The target was a bacterial ABC transporter ATP-binding protein.

Target sequence: MSEIQYGLVRDLGAVDFQKAREATEASMKSEGFGTLTEIDVKATMKKKIDVEMNPYVILGACNPQLAHQALQAEPQIGLLLPCNIVLQQNDSGNIIVSAIDPVKMFEVVGRDDIKPIAEQVRQKMANIIEGIKL

Starting minibinder sequence: GMIEQMRELLGRLDPNDPAIKLAAQAYRAAAASDPDDPPEDQEQLQELAQVMLKILLIADHARRQ

Predicted complex (target, then binder):
């Protein structure tokens, strides 16, 4: 697992996209996260602007207990939820999984009082990414 | 609104960054949205635009650090 400016990233290698997705969702479930939303970005870009791209899916991941705590601390935080996990195939054929870094995401709002919950969610995101088994 | 925010943020960020390129494509798709499109397609496009706005906000904040 590596970090980028706004997320946690892991290269899963040249594996089947659907198997990688299933393994990712299983790891999410082990940390109490379910999939609330799904965006097929490849299909959307082809449909709307006739752009070809590799498979790219955005999963909106939610842990209801942590989401409830975040909403109690800051009711407007719902504008930034859910936390996203992305599965994509790169040009080498490898499947890349990434998760938003909630600490970086919540820094945008400039509030230090929600930082402990953001750090807790970040740890769960890191556990999800590192815990993917193929 | 969201489309205006995306346009402003895109003007400040590196257009050669792959994440910014994807966000720019989502912005073009959202700005060209046709109200006669199927409701499901409109909803998915709005969700994508919201995701990309979050990425743009984070990238802009990090650039200023």
């Amino acid at each position: 697992m590596s970090e980028i400016q706004y997320g946690l990233v892991r290269d899963l290698g040249a594996v089947d996209f659907q198997k990688a997705r299933e393994a990712t969702e299983a790891s999410m479930k082990s940390e109490g996260f379910g999939t609330l939303t799904e965006i097929d970005v490849k299909a959307t870009m082809k449909k709307k602007i006739d752009v070809e791209m590799n498979p790219y899916v955005i999963l909106g991941a939610c842990n209801p207990q942590l989401a409830h705590q975040a909403l109690q601390a800051e009711p407007q935080i719902g504008l930034l939820l859910p936390c996203n996990i992305v599965l994509q195939q790169n040009d080498s054929g490898n499947i890349i999984v990434s998760a938003i870094d909630p600490v970086k995401m919540f820094e945008v709002v400039g509030r230090d009082d929600i930082k402990p919950i953001a750090e807790q969610v970040r740890q769960k995101m890191a556990n999800i990414i590192e815990g993917i088994k193929l | 609104g969201m489309i205006e925010q995306m346009r402003e943020l895109l003007g400040r960020l590196d257009p050669n960054d792959p994440a910014i390129k994807l966000a720019a494509q989502a912005y073009r798709a959202a700005a060209a949205s046709d109200p006669d499109d199927p409701p499901e397609d409109q909803e998915q496009l709005q969700e994508l635009a919201q995701v990309m706005l979050k990425i743009l906000l984070i990238a802009d904040h990090a650039r200023r650090q």

All structures and binding effects described here were inferred by computation, and none was measured.

The first variant was Q44Y/E47K. Binder Gln44 had hydrogen-bonded to target Thr44 and the Glu38 backbone, and both it and binder Glu47 had rested against target Ile39. The pair was predicted to be damaging. No reliable complex emerged, so losing the glutamine's hydrogen bonds was only a possible cause.

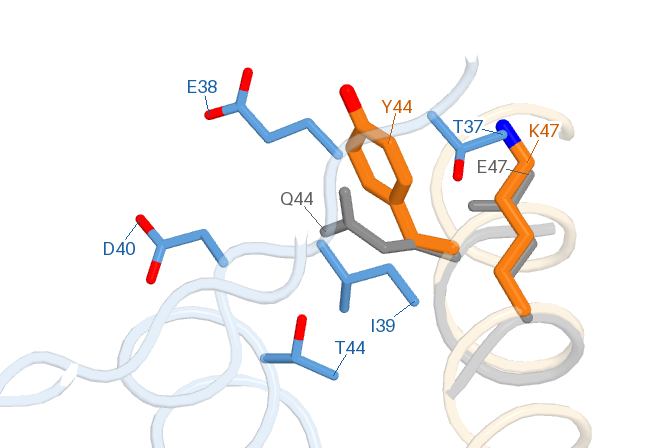
Q44Y/E47K near target Glu38, Ile39 and Thr44, with old side chains in gray, new ones in orange and target residues in blue. Dashes in these pictures mark polar contacts in a single prediction; some don't hold up in repeat predictions, and the text doesn't count them.

Q25L/Y27E changed binder Gln25, which lay against target Met45 and Ile49, and Tyr27, which had no stable contact. This variant was a far better predicted binder and became the running best. Leu25 kept both contacts and reached target Val51, while Glu27 stayed off the interface. Leucine plausibly suited this nonpolar patch, although neither substitution was tested alone.

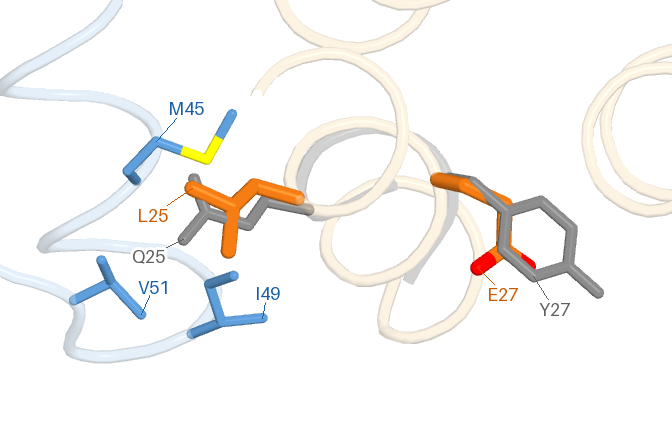
Q25L/Y27E with target Met45, Ile49 and Val51.

In R28I/A29D, the original Arg28 had leaned on target Ile49, and Ala29 had grazed target Met45, Lys48 and Ile49. The combination was predicted to be severely damaging. The binder could not be placed reliably; a carboxylate beside nonpolar side chains may have been costly.

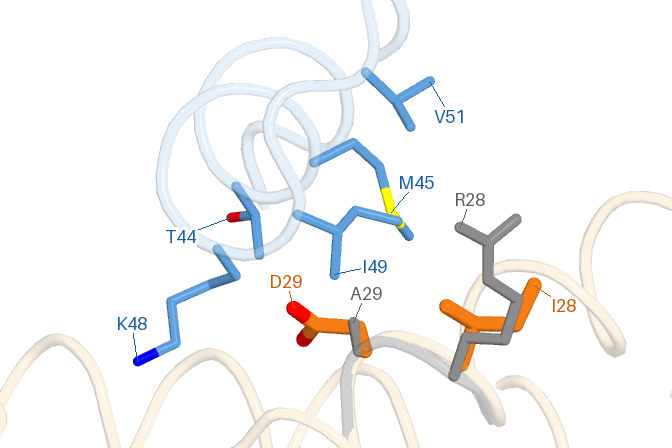
R28I/A29D with target Met45, Lys48 and Ile49.

A26V/M52L altered two binder residues at the margin of the interface, Ala26 near target Met45 and Met52 near target Ile58. The result was a much poorer predicted binder. It yielded no dependable model of the complex, and the faint original contacts did not explain why.

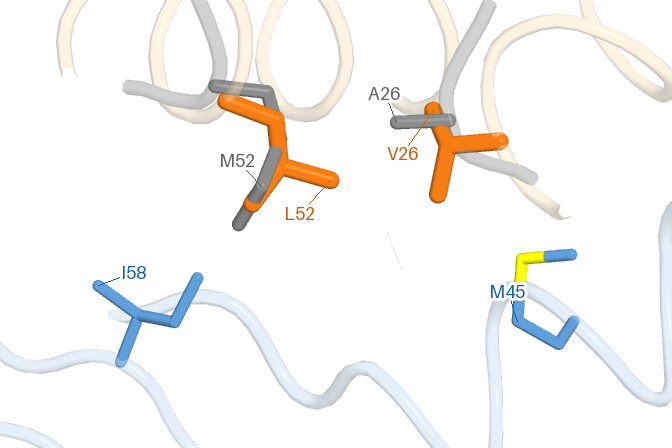
A26V/M52L with target Met45 and Ile58.

D41Q/L45Y replaced binder Asp41, salt-bridged to target Lys47, and binder Leu45, which sat against target Lys48. These substitutions were predicted to be highly damaging. Gln41 still touched Lys47 without the charge pairing, and Tyr45 contacted target Thr44 and Lys48. Binder Gln44 lost its hydrogen bonds and its contact with target Ile39, suggesting that the bulky ring disturbed its neighbour.

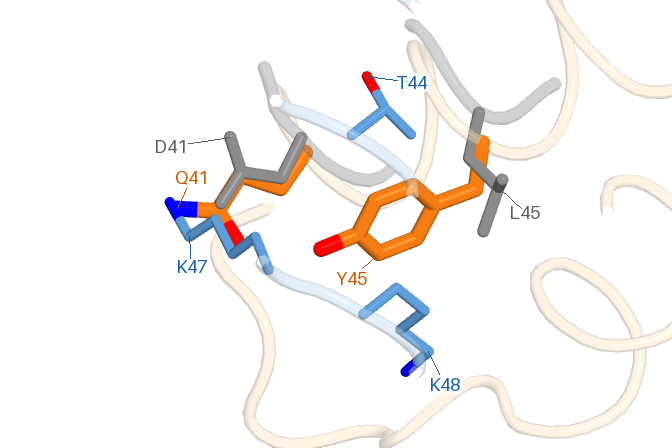
D41Q/L45Y with target Thr44, Lys47 and Lys48.

D17E/Q44H combined a change at binder Asp17, which brushed target Tyr6, with replacement of the hydrogen-bonding Gln44. Predicted binding was far poorer. The placement was too uncertain to assign contacts, but histidine may have been unable to reproduce the reach and geometry of the amide.

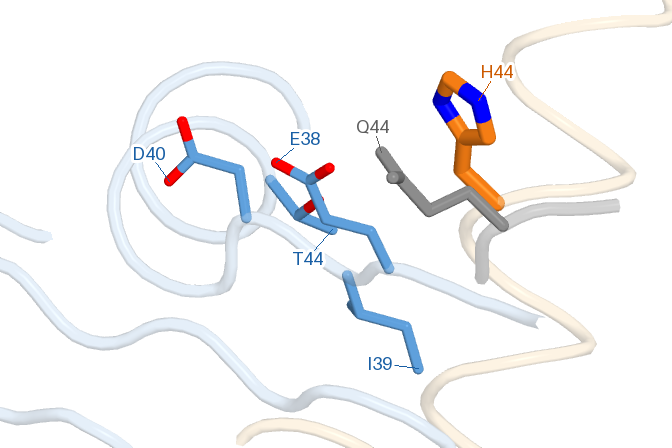
Q44H with target Glu38, Ile39, Asp40 and Thr44.

A30L/L45V changed Ala30, which had no lasting target contact, and the binder leucine against target Lys48. The pair was predicted to be advantageous and was carried forward. Val45 retained the Lys48 contact, and Leu30 remained off the interface. Binder Gln44 exchanged its hydrogen bond to target Thr44 for one to the Asp40 backbone, and binder Leu48 gained target Val41. The smaller valine may have let the helix settle differently.

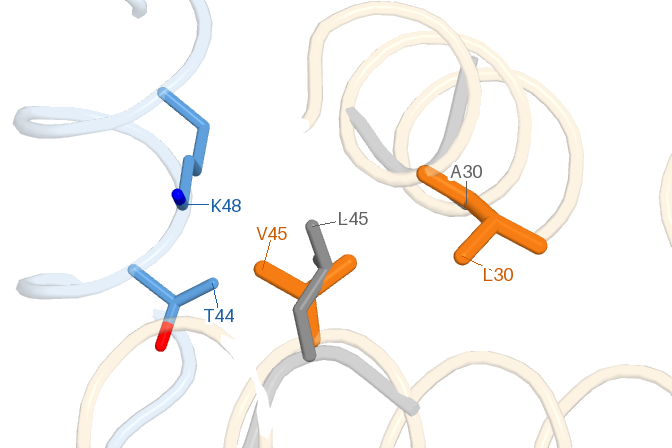
A30L/L45V with target Thr44 and Lys48.

E47L/A49G replaced binder Glu47, against target Ile39, and binder Ala49, which had no consistent partner. This gave a better predicted binder, which became the running best. Leu47 kept the Ile39 contact and Gly49 made none, while binder Leu25 lost target Ile49 and Val51. A hydrocarbon side chain probably matched isoleucine better than a carboxylate did, though the glycine's share was unresolved.

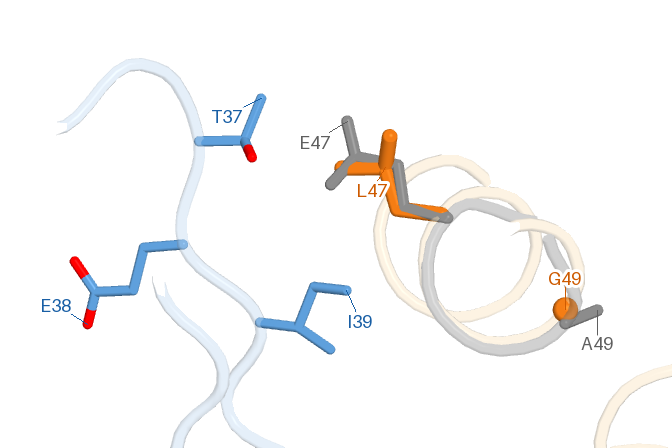
E47L/A49G with target Thr37, Glu38 and Ile39.

A26W/Q44E involved Ala26, at the edge of target Met45, and binder Gln44, now bonded to the backbone of target Glu38 and Asp40. It was predicted to be strongly damaging. Trp26 made only glancing contact, and Glu44 gave up the backbone bonds for a salt bridge with target Lys47. Unlike glutamine, glutamate cannot donate a hydrogen bond, and the new charge pair apparently did not compensate.

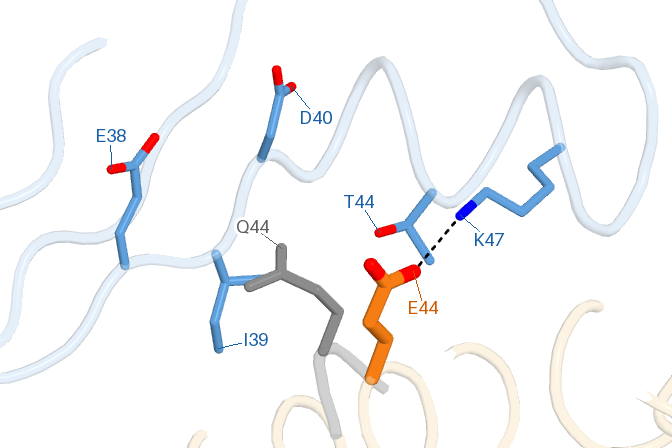
Q44E with target Glu38, Asp40 and Lys47.

R28L/D37E exchanged the binder arginine lying on target Ile49 and the loop aspartate paired with target Lys48. The variant was a poorer predicted binder. Leu28 and Glu37 preserved both interactions, so the contacts offered no explanation.

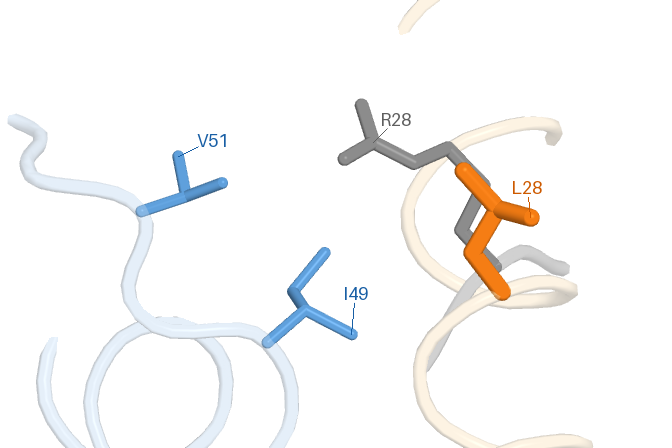
R28L with target Ile49 and Val51.

D14N/V45A changed Asp14, which lacked a stable target contact, and binder Val45, which rested on target Thr44 and Lys48. Both together were predicted to be tolerated, and the running best was kept. Asn14 stayed off the target and Ala45 only skimmed the valine's partners, suggesting that close packing here was dispensable.

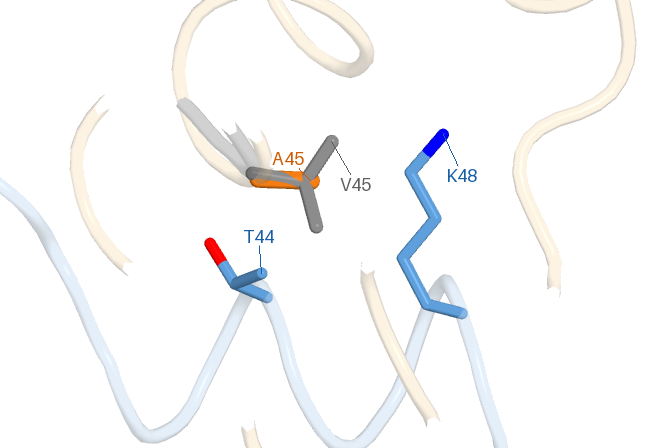
V45A with target Thr44 and Lys48.

Q44D/H61R replaced the backbone-bonding binder glutamine and His61, which lay against target Glu107 and Val108. A much poorer predicted binder resulted. Arg61 kept those contacts and added a hydrogen bond to the Glu107 backbone, but Asp44 scarcely reached the target. The lost glutamine interactions were the likelier cause.

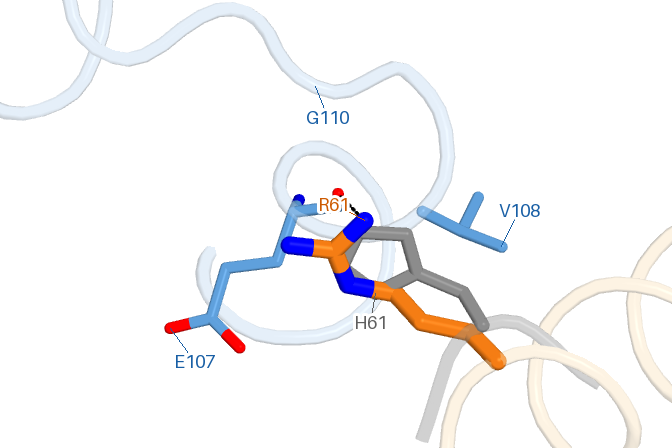
H61R with target Glu107 and Val108.

In Q42N/M52E, the outgoing binder residues had only light contacts, Gln42 with target Lys48 and Met52 with target Ile58. The pair was predicted to be very damaging. Asn42 formed a hydrogen bond to Lys48, Glu52 had no stable contact, and packing shifted around binder Ala29, Val45 and Leu48. Because M52L had also accompanied a large loss, the methionine may have supported the binder's own fold.

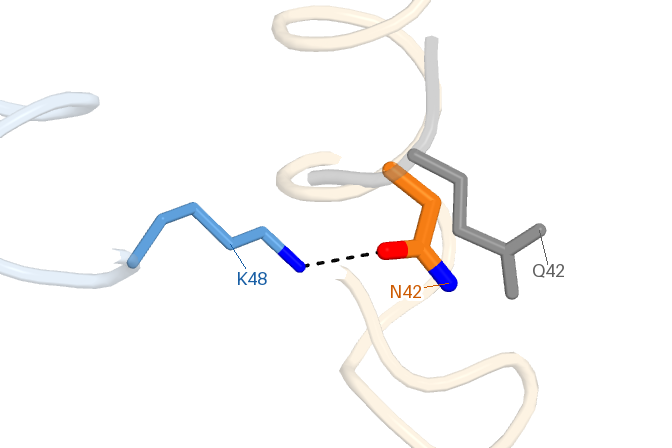
Q42N with target Lys48.

Q44P/V51T replaced binder Gln44, with its backbone bonds, and binder Val51, which touched target Asn84. This was a far poorer predicted binder. Pro44 only brushed target Ile39 and Thr44, and Thr51 contacted target Ile58 instead of Asn84. Proline removed the amide and may also have distorted the helix.

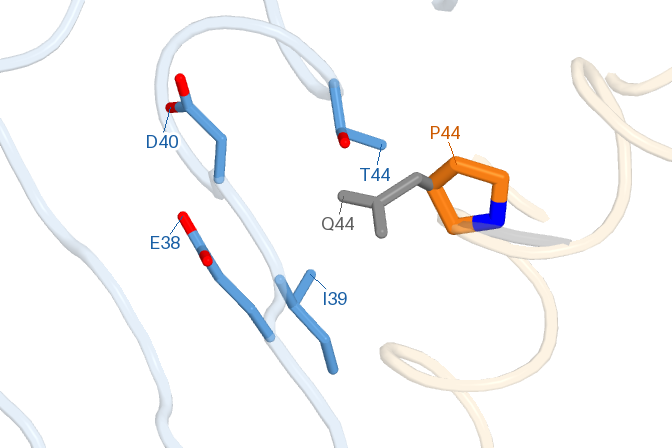
Q44P with target Glu38, Ile39, Asp40 and Thr44.

L25Q/D41E restored glutamine in place of the binder leucine on target Met45 and lengthened the aspartate paired with target Lys47. The substitutions were predicted to be tolerated, with no clear change, and were not retained. Gln25 still touched Met45, and Glu41 bridged both target Lys47 and Lys48. Either leucine was not essential in this background, or the added salt bridge offset its loss.

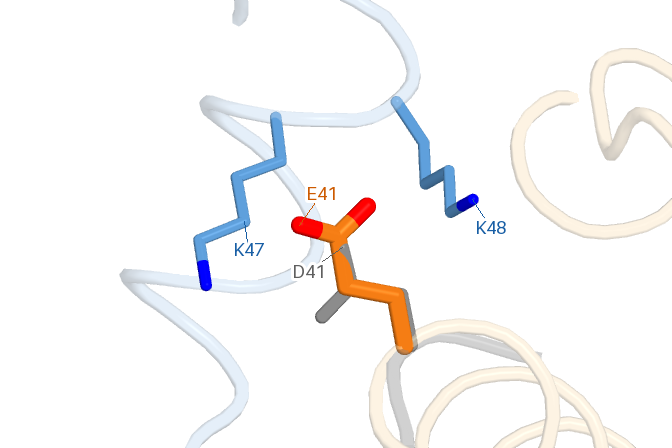
D41E with target Lys47 and Lys48.

V45R/V51T changed two binder valines, Val45 against target Thr44 and Lys48, and Val51 against target Asn84. The prediction was of severe damage to binding. Arg45 brought a positive charge close to Lys48, and Thr51 again shifted to target Ile58. Repulsion was a plausible cause, but the threonine could also have contributed.

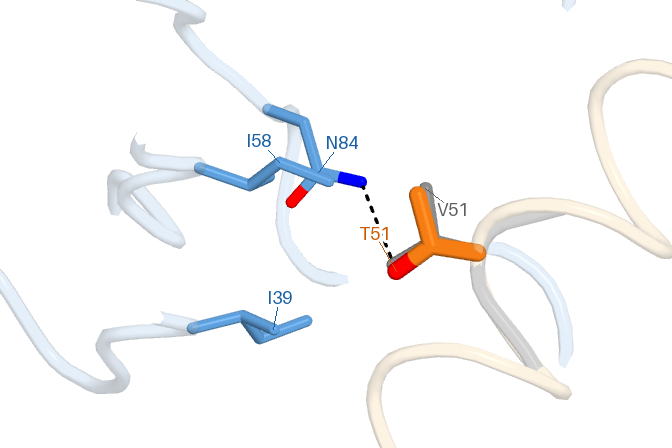
V51T with target Ile39, Ile58 and Asn84.

Q44S/V45I replaced the binder glutamine bonded to the target backbone and the adjacent valine on target Thr44 and Lys48. The variant was a substantially poorer predicted binder. Ser44 and Ile45 each made only marginal contact, and serine was probably too short to reach the backbone groups.

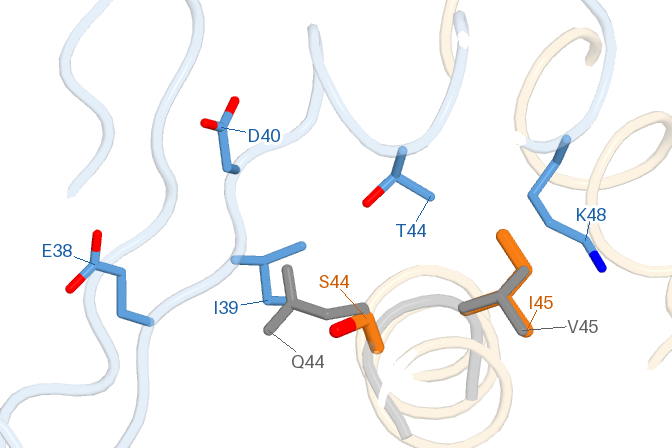
Q44S/V45I with target Glu38, Asp40, Thr44 and Lys48.

Q42R/E43R introduced arginines at binder Gln42, which grazed target Lys48, and Glu43, which had no stable contact. The pair was predicted to be tolerated, leaving the running best in place. Arg42 only skimmed Lys48 and Arg43 only skimmed target Thr37, so the charges were probably too peripheral to matter.

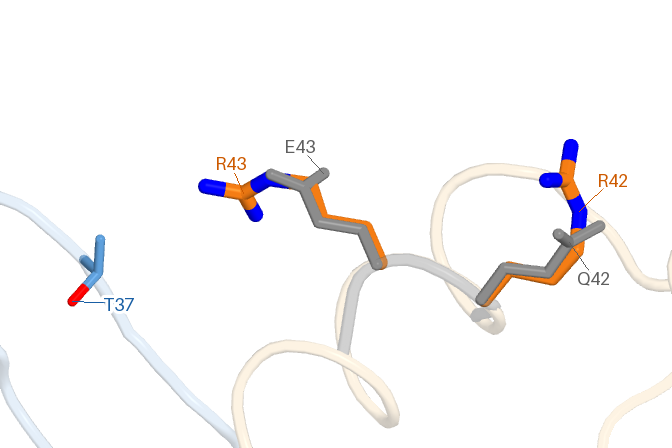
Q42R/E43R with target Thr37.

The best design overall carried Q25L/Y27E/A30L/L45V/E47L/A49G. It was a far better predicted binder than the starting design, and its interface was modelled with confidence.

Final sequence: GMIEQMRELLGRLDPNDPAIKLAALAERALAASDPDDPPEDQEQVQLLGQVMLKILLIADHARRQ

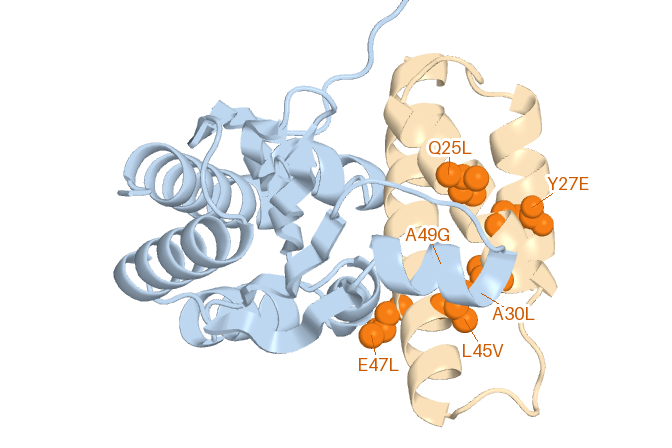
The final complex, with the target in pale blue, the binder in pale orange and side chains that differ from the start as orange spheres.

Because substitutions came in pairs, preferences at single positions remained inferences. The predictions most consistently favored glutamine at binder position 44, bonded to the backbone of target Glu38 and Asp40; every variant that replaced it was a poorer predicted binder. They also favored nonpolar residues around it: Leu47 and Leu48 on target Ile39, a small valine or alanine at position 45, and Val51 by target Asn84. Acidic residues at binder positions 37 and 41 complemented target Lys48 and Lys47, while Leu25 and Arg28 covered target Met45 and Ile49. Further along, binder Lys54 bonded to the backbone of target Leu80 and Pro82, and Ile55 and Ile58 packed against target Tyr6, although these positions were never varied.

The predictions argued against tyrosine or arginine at binder position 45, threonine at 51, aspartate at 29, enlarging Ala26 and replacing Met52. They gave no support to trading the glutamine's backbone hydrogen bonds for a new polar contact elsewhere.